The starting design is a 114-residue nanobody that sits against strands and neighbouring loops of its target, a flavin reductase family protein from a Bryobacteraceae bacterium. Every structure and binding verdict here is predicted from a modelled interface, not measured.

Target: MSRTLPEPNHGTAVVGAEMLRRVCAQFATGIAIATVTGSNGQPHGLTINSFTSVSCNPPLVLICIDYRCSLLTHFRASCWFGLNVLAADQQHLSRRFADFTGDRFESVDWLPGPQTGVPMLPGSLAHMECCVSQVVEAGDHAVLFAEVIAAQCRPGEPLLYFGSSYRVLVPPG

Starting nanobody: QVQLVESGGGLVQAEGSLRLSCLVSGDISNANIMGWYRQAPGKQREFVARILSNGKKNYADSVRGRFTISKDNSKKTLYLQMGSLQPEDTAVYYCRLIQGNIYWGQGTQVTVSS

Folding the sequences together gives this model.
């Protein structure tokens, strides 16, 4: 009763999710909160570090949202979202919008963006009001390309993410 | 696919007026952004004016007070009323729509003579 089946080829390394995450963690990023208004007017937000500037003319950015994120449906339904680049003293917002399962905006100050009304978080280093111009389905994430229609920033130090840990800049010297 | 066709360009003397139209092949009542861009020879395409789905309008500083953007949903048409035209307004003017994707028109030439 001996039947020999071909063994799967294990001679090539396969990049799994854990390896990719570990390698990508070596690339330091800022932290942002992507915000959106739900169909009932309720604000929603989620922590991301998948922000990339794409183009200057027109001014384009992108963000990537995991298909398992329950808030993705809001970003798909709305053409508008806010990006809130976090300052060094805003780690508590990053944790809240990443991990908290209740109403994330309870006890969180926010203002409507002047052009679109998207939720904007005070104290952030930068605010952008974005219009989704294209959505690309890519593996297990949606890539949202967006034109930036309003933006402002202020002086300050960024909240950073490196090695799967929050970091801050140290003044030179 | 959404198609945009501009019309109404031409030659006009300085301080004159011109109205551009952009006919859209689909419904525009829920377009996220509709706008006008222009490109002069040897220059990059630049923003002129836009109207957001919530009705807010934005203008480049160089045209504020002289140009007016508007749309007519029933006619599926975006307009740019251009007044007090100057030679530096000479360019190809492009209509643009953002609605799930970015769509551009073919452009219409505006030439302002002194």
């Amino acid at each position: 009763m001996s039947r020999t089946l071909p063994e799967p080829n294990h001679g090539t390394a396969v990049v799994g999710a854990e390896m990719l995450r570990r390698v990508c963690a070596q690339f330091a990023t800022g932290i942002a909160i992507a915000t959106v208004t739900g169909s009932n007017g309720q604000p929603h937000g989620l922590t991301i570090n998948s922000f990339t500037s794409v183009s200057c003319n027109p001014p384009l950015v992108l963000i990537c949202i995991d298909y398992r994120c329950s808030l993705l449906t809001h970003f798909r339904a709305s053409c508008w979202f806010g990006l809130n680049v976090l300052a060094a003293d805003q780690q508590h917002l990053s944790r809240r919008f990443a991990d908290f399962t209740g109403d994330r905006f309870e006890s969180v100050d926010w203002l409507p963006g002047p052009q679109t009304g998207v939720p904007m978080l005070p104290g952030s280093l930068a605010h952008m009001e974005c219009c989704v111009s294209q959505v690309v389905e890519a593996g297990d994430h949606a890539v949202l390309f967006a034109e930036v229609i309003a933006a402002q920033c202020r002086p300050g130090e960024p909240l950073l993410y490196f090695g799967s840990s929050y970091r801050v800049l140290v003044p030179p010297g | 696919q959404v198609q945009l066709v501009e019309s109404g360009g031409g030659l006009v003397q300085a301080e004159g007026s011109l109205r551009l139209s952009c006919l859209v092949s689909g419904d525009i009542s829920n377009a996220n952004i509709m706008g006008w861009y222009r490109q002069a020879p040897g220059k990059q395409r630049e923003f002129v004016a836009r109207i957001l789905s919530n009705g807010k309008k934005n203008y480049a500083d160089s045209v504020r007070g002289r140009f007016t953007i508007s749309k007519d949903n029933s006619k599926k048409t975006l307009y740019l009323q251009m007044g007090s035209l100057q030679p530096e307004d000479t360019a190809v003017y492009y209509c643009r729509l953002i609605q799930g994707n970015i769509y551009w028109g073919q452009g219409t030439q505006v030439t302002v003579s002194s």

Numbering runs sequentially along each chain, without an antibody scheme. In CDR1, N32 rests on target C79, and I33 on target W80 and C131. CDR2 reaches target W80, I149 and the P114–Q115 loop. In CDR3, I98 and I102 lie against target S133, while R96 forms a salt bridge with target E147. Framework Y37 and R45 hydrogen-bond to target E147 and N57, respectively. Each mutant carries swaps in the nanobody and is compared with the running best from which it is made.

Q: What's the binding verdict on L52→G with K56→T?

A: Unfavorable: predicted binding is far weaker. L52 nestles against target W80, Q115 and I149, and K56 hydrogen-bonds to the target's P114 backbone. The mutant has no reliable pose. Glycine plausibly leaves a hollow and threonine lacks lysine's reach, but their effects are not separated.

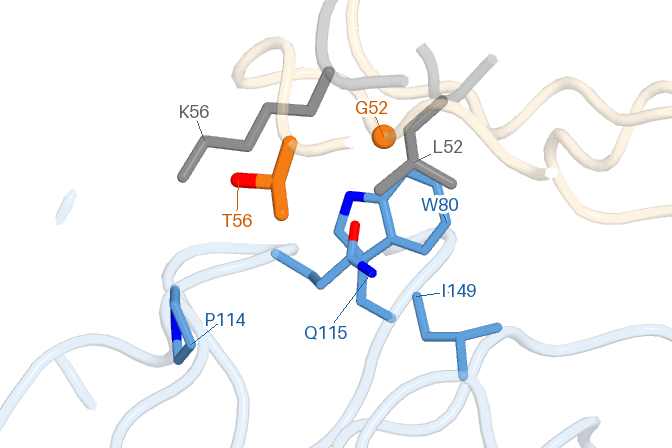
L52→G and K56→T near target W80, P114, Q115 and I149, with old side chains gray, new ones orange and target residues blue. These views use one predicted model apiece and draw its polar contacts as dashes; some don't hold up in repeat predictions, and the text doesn't count them.

Q: N58→F with G100→E: keep or toss, binding-wise?

A: Toss; modelled binding worsens greatly, with no dependable placement. Phenylalanine cannot make N58's hydrogen bond to target Q115. G100 only grazes target S133 and Q134, but may have little room for a side chain.

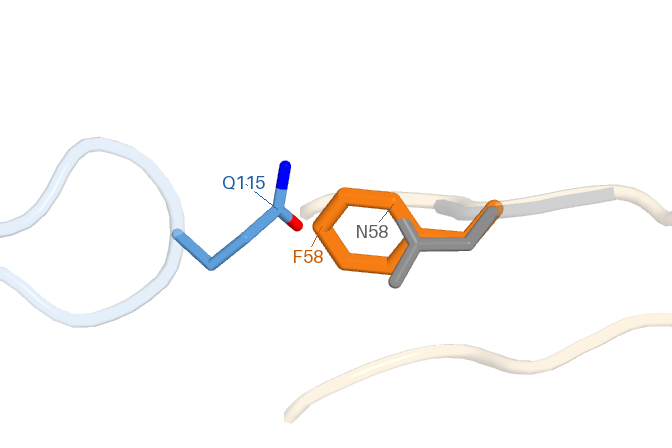
N58→F beside target Q115, with the mutant laid onto the earlier pose.

Q: Does I33→L with L52→Y improve complementarity at the interface?

A: No, predicted binding is much worse, and the pose is uncertain. Both original residues lean on target W80, where different branching or a bulky ring could spoil the fit.

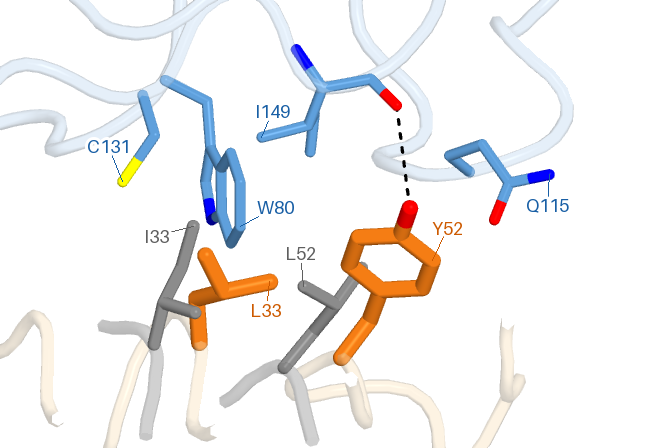
I33→L and L52→Y near target W80, Q115, C131 and I149.

Q: Would you expect N58→L with G100→L to help engage the target?

A: No, it is predicted to hinder engagement severely, and no convincing pose emerges. Again the polar partner of target Q115 disappears while glycine gains bulk, so either swap could be responsible.

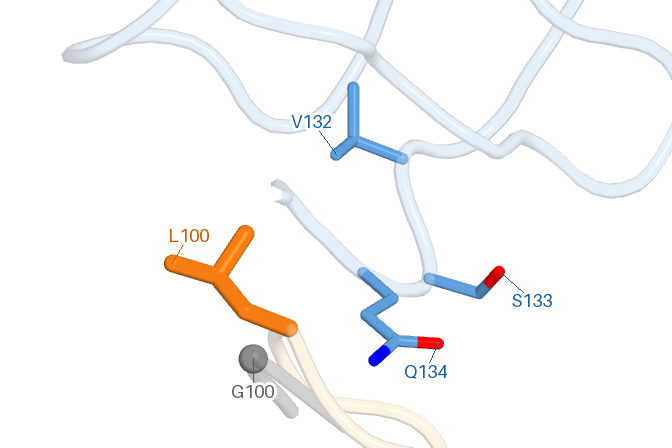
G100→L near target V132, S133 and Q134, overlaid on the earlier pose.

Q: Weaker or stronger: the binder with N32→T?

A: Far weaker, by prediction. N32 lies against target C79, and threonine's branching close to the backbone may disturb CDR1. Without a trustworthy pose, that remains a guess.

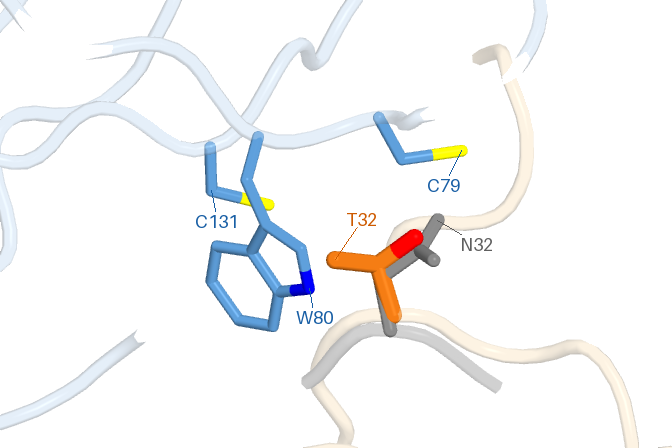
N32→T near target C79, W80 and C131.

Q: What is the impact of K56→R with G100→Y on binding strength?

A: Computed strength drops sharply, and placement is unresolved. Arginine retains the charge, but its broader tip may not suit the target's P114 backbone. Alternatively, tyrosine may crowd CDR3.

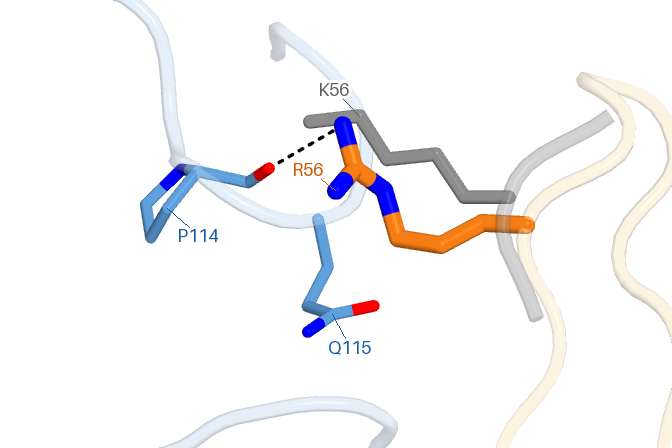
K56→R beside target P114 and Q115.

Q: What's the binding verdict on I33→V with I102→T?

A: Favorable: predicted binding is stronger, making this the running best. The smaller V33 keeps target C131 but lets go of W80. Where I102 simply rests on target S133, T102 hydrogen-bonds to that residue's backbone through both its own backbone and its hydroxyl. An exposed strand edge likely welcomes such polar partners, though neither swap is tested alone.

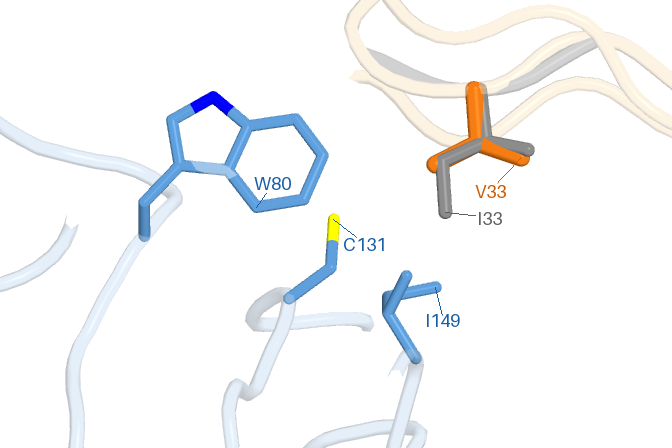
I33→V near target W80, C131 and I149.

Q: V33→T with R96→K: keep or toss?

A: Toss; expected binding is far worse. Polar T33 only skims target C131, where valine fits closely, while K96 preserves the salt bridge to target E147. Binder R50 loses its own bridge to that glutamate, and T102 its backbone pairing with target S133. New hydrogen bonds from binder N32 and N101 apparently cannot compensate.

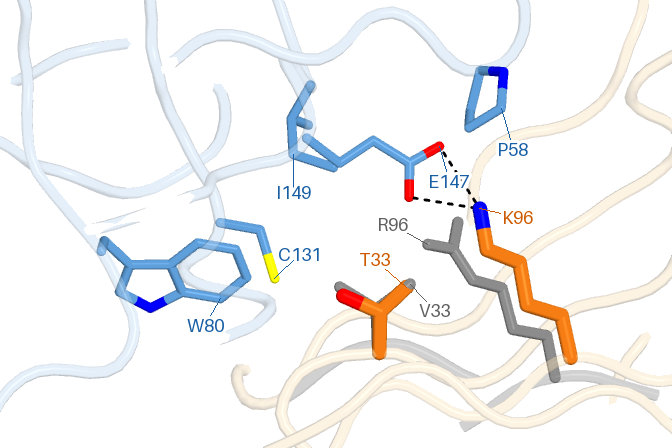
V33→T and R96→K near target W80, C131, E147 and I149.

Q: Does I98→T improve complementarity with the target?

A: No, predicted binding is about unchanged, so I98 stays. Both side chains contact target C131 and S133, suggesting that this position tolerates some polarity.

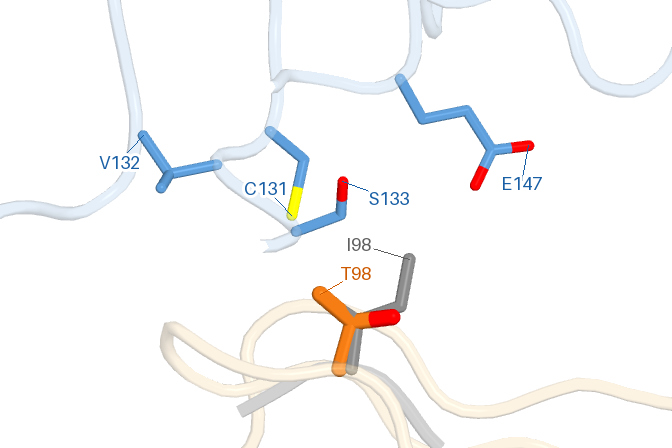
I98→T near target C131, V132, S133 and E147.

Q: Would you expect A31→N to help this binder engage?

A: Yes, it is predicted to help, and it joins the running best. Alanine has no steady contact, whereas asparagine reaches target W80 and hydrogen-bonds to the side chain and backbone of target S78. Its amide, both donor and acceptor, seems well suited there. Binder L52 and N54 also settle against target W80, and G100 pairs with the target's V132 backbone, although binder N32, R45 and R50 give up contacts.

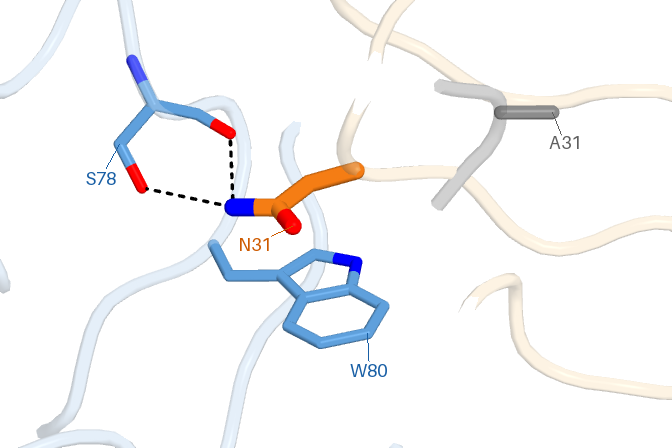
A31→N beside target S78 and W80, with the old binder laid onto the new pose.

Q: Weaker or stronger: the binder with N32→A and I98→A?

A: Much weaker in the model, with no settled pose. N32 hardly meets target W80, but I98 covers target C131, S133 and E147. Alanine may leave that patch unfilled, or losing N32 may reshape CDR1.

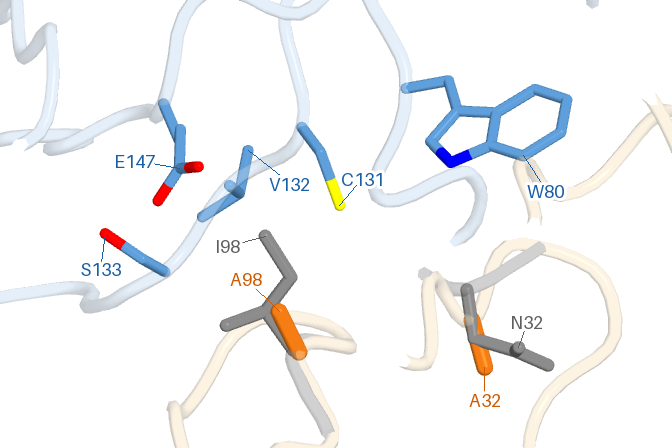
N32→A and I98→A near target W80, C131, S133 and E147, overlaid on the earlier pose.

Q: How does N54→H with N101→L affect binding strength?

A: Predicted strength decreases. Histidine stays against target W80 but loses N54's hydrogen bond to the target's Q115 backbone, a plausible cost. L101, like the asparagine before it, only brushes the target, so its hydrophobic surface probably earns little.

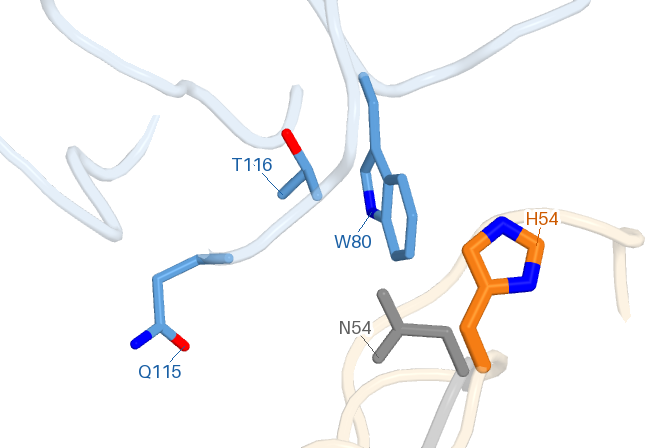
N54→H near target W80, Q115 and T116.

Q: What's the binding verdict on N32→Y with I98→L?

A: Favorable: computed binding is stronger, and both swaps enter the running best. L98 meets the same target C131, S133 and E147, while Y32 remains at the fringe of target W80. Binder S53 gains contact with that ring, but N58 and G100 lose hydrogen bonds to target Q115 and Q134. These contacts do not clearly explain the gain.

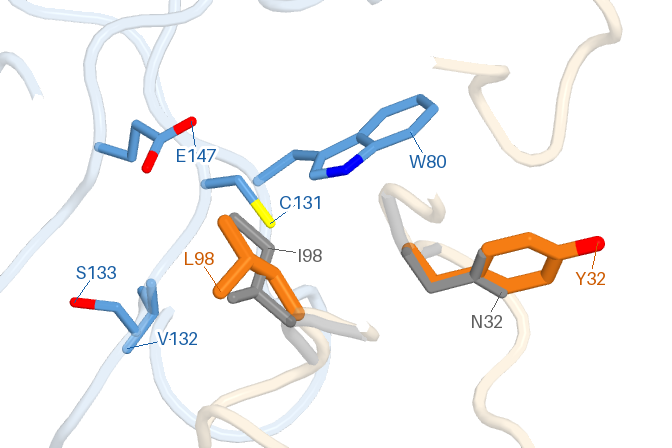
N32→Y and I98→L near target W80, C131, S133 and E147.

Q: G100→D: keep or toss, binding-wise?

A: Toss; predicted binding falls steeply, leaving no credible pose. G100 pairs backbone to backbone with target V132, an approach that may require glycine's small size or flexibility. That reading also fits the earlier mutants with glutamate, leucine or tyrosine here.

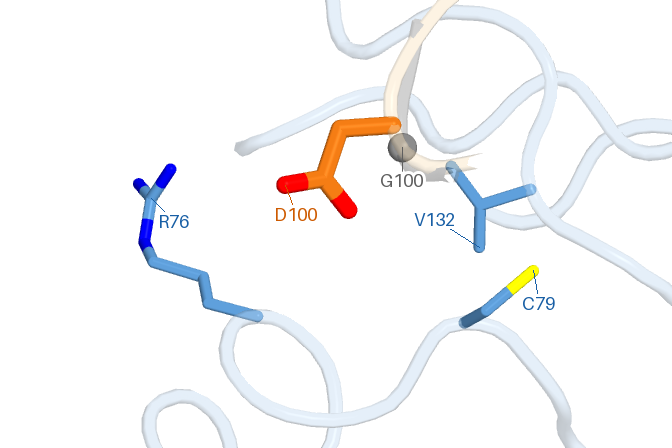
G100→D near target R76, C79 and V132.

Q: Does N31→A improve complementarity at the interface?

A: No, modelled binding is far worse. The hydrogen bonds to target S78 vanish, and binder positions 31, 53 and 54 leave target W80. Binder Y32 and V33 take up contact with the ring, apparently a poor substitute for the amide's anchoring.

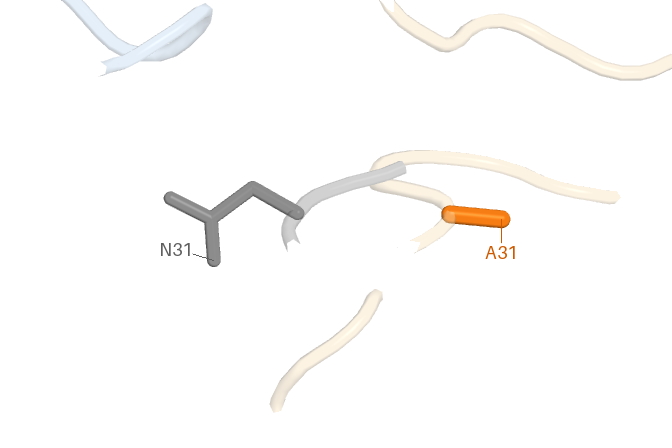
N31→A, with the old binder laid onto the new pose.

Q: Would you expect N31→D with S53→W to help engagement?

A: No, it is expected to hinder it greatly. D31 touches target C79 and W80 but makes no hydrogen bond to S78, perhaps because aspartate lacks the amide's donor. W53 spreads over target W80 and T116 while binder N54 loses the ring, so bulk may also matter.

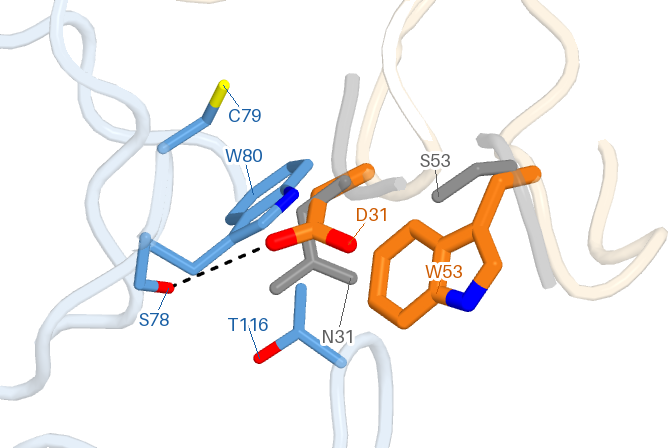
N31→D and S53→W near target S78, C79, W80 and T116.

Q: Weaker or stronger: the binder with Y32→N and K56→I?

A: Neither; predicted binding is similar, and the running best stands. Position 32 remains peripheral. I56 trades lysine's hydrogen bond to target P114 for contact with target Q115, while binder N58 and G100 regain hydrogen bonds, possibly balancing the loss.

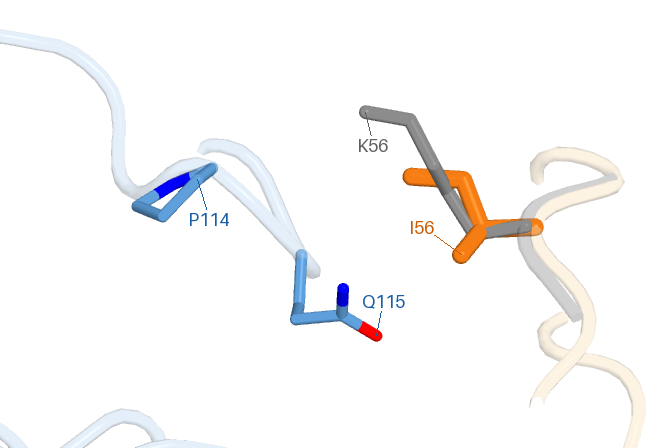
K56→I beside target P114 and Q115.

Q: What does N54→S with T102→I do to binding strength?

A: Computed strength decreases. The shorter serine loses both the close fit on target W80 and the hydrogen bond to target Q115. Isoleucine rests on target S133 without threonine's hydrogen bonds. Either loss could account for the decline.

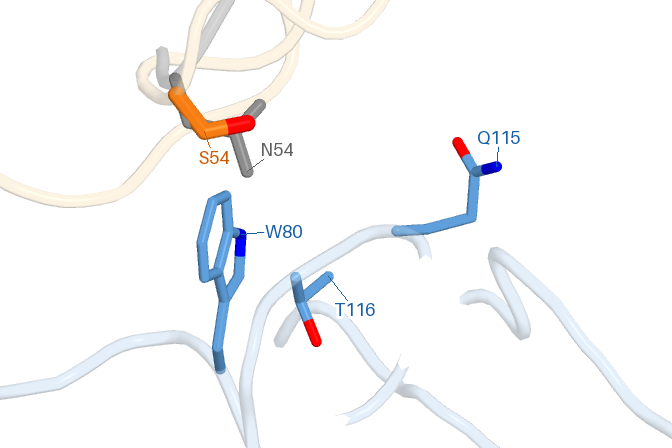
N54→S near target W80, Q115 and T116.

The overall best carries A31→N, N32→Y, I33→V, I98→L and I102→T. It is predicted to bind far better than the start, with a confidently modelled interface.

Final nanobody: QVQLVESGGGLVQAEGSLRLSCLVSGDISNNYVMGWYRQAPGKQREFVARILSNGKKNYADSVRGRFTISKDNSKKTLYLQMGSLQPEDTAVYYCRLLQGNTYWGQGTQVTVSS

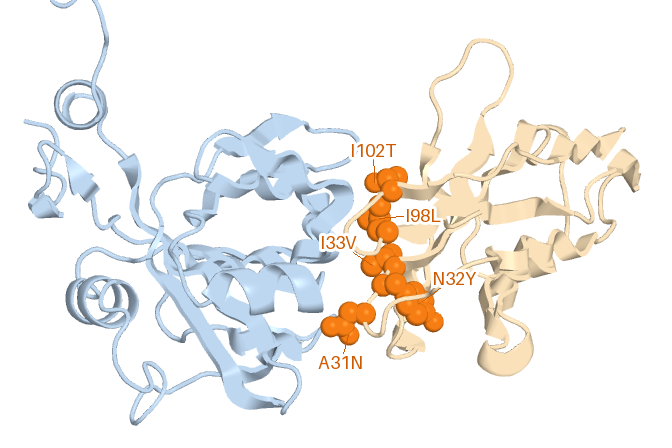
The final complex, with the target pale blue, the binder pale orange and side chains that differ from the start as orange spheres.

The predictions favor a binder that surrounds target W80 and satisfies nearby backbone groups. The clearest preference is asparagine at binder position 31, bonding to target S78. In CDR2, L52, S53 and N54 line the tryptophan, while R50, N54 and K56 bond to the target backbone at I149, Q115 and P114, respectively. In CDR3, G100 and T102 pair with the target's V132–S133 strand, and R96 supplies a positive charge for target E147. Modest aliphatic side chains, V33 and L98, cover target C131.

The predictions argue most directly against removing the amide at binder position 31 or adding a side chain at 100. Position 32 accepts asparagine or tyrosine, but threonine fares badly. Paired swaps suggest, less firmly, avoiding polarity at 33, drastic size changes at 52, and replacements that give up the hydrogen bonds of N54 or T102.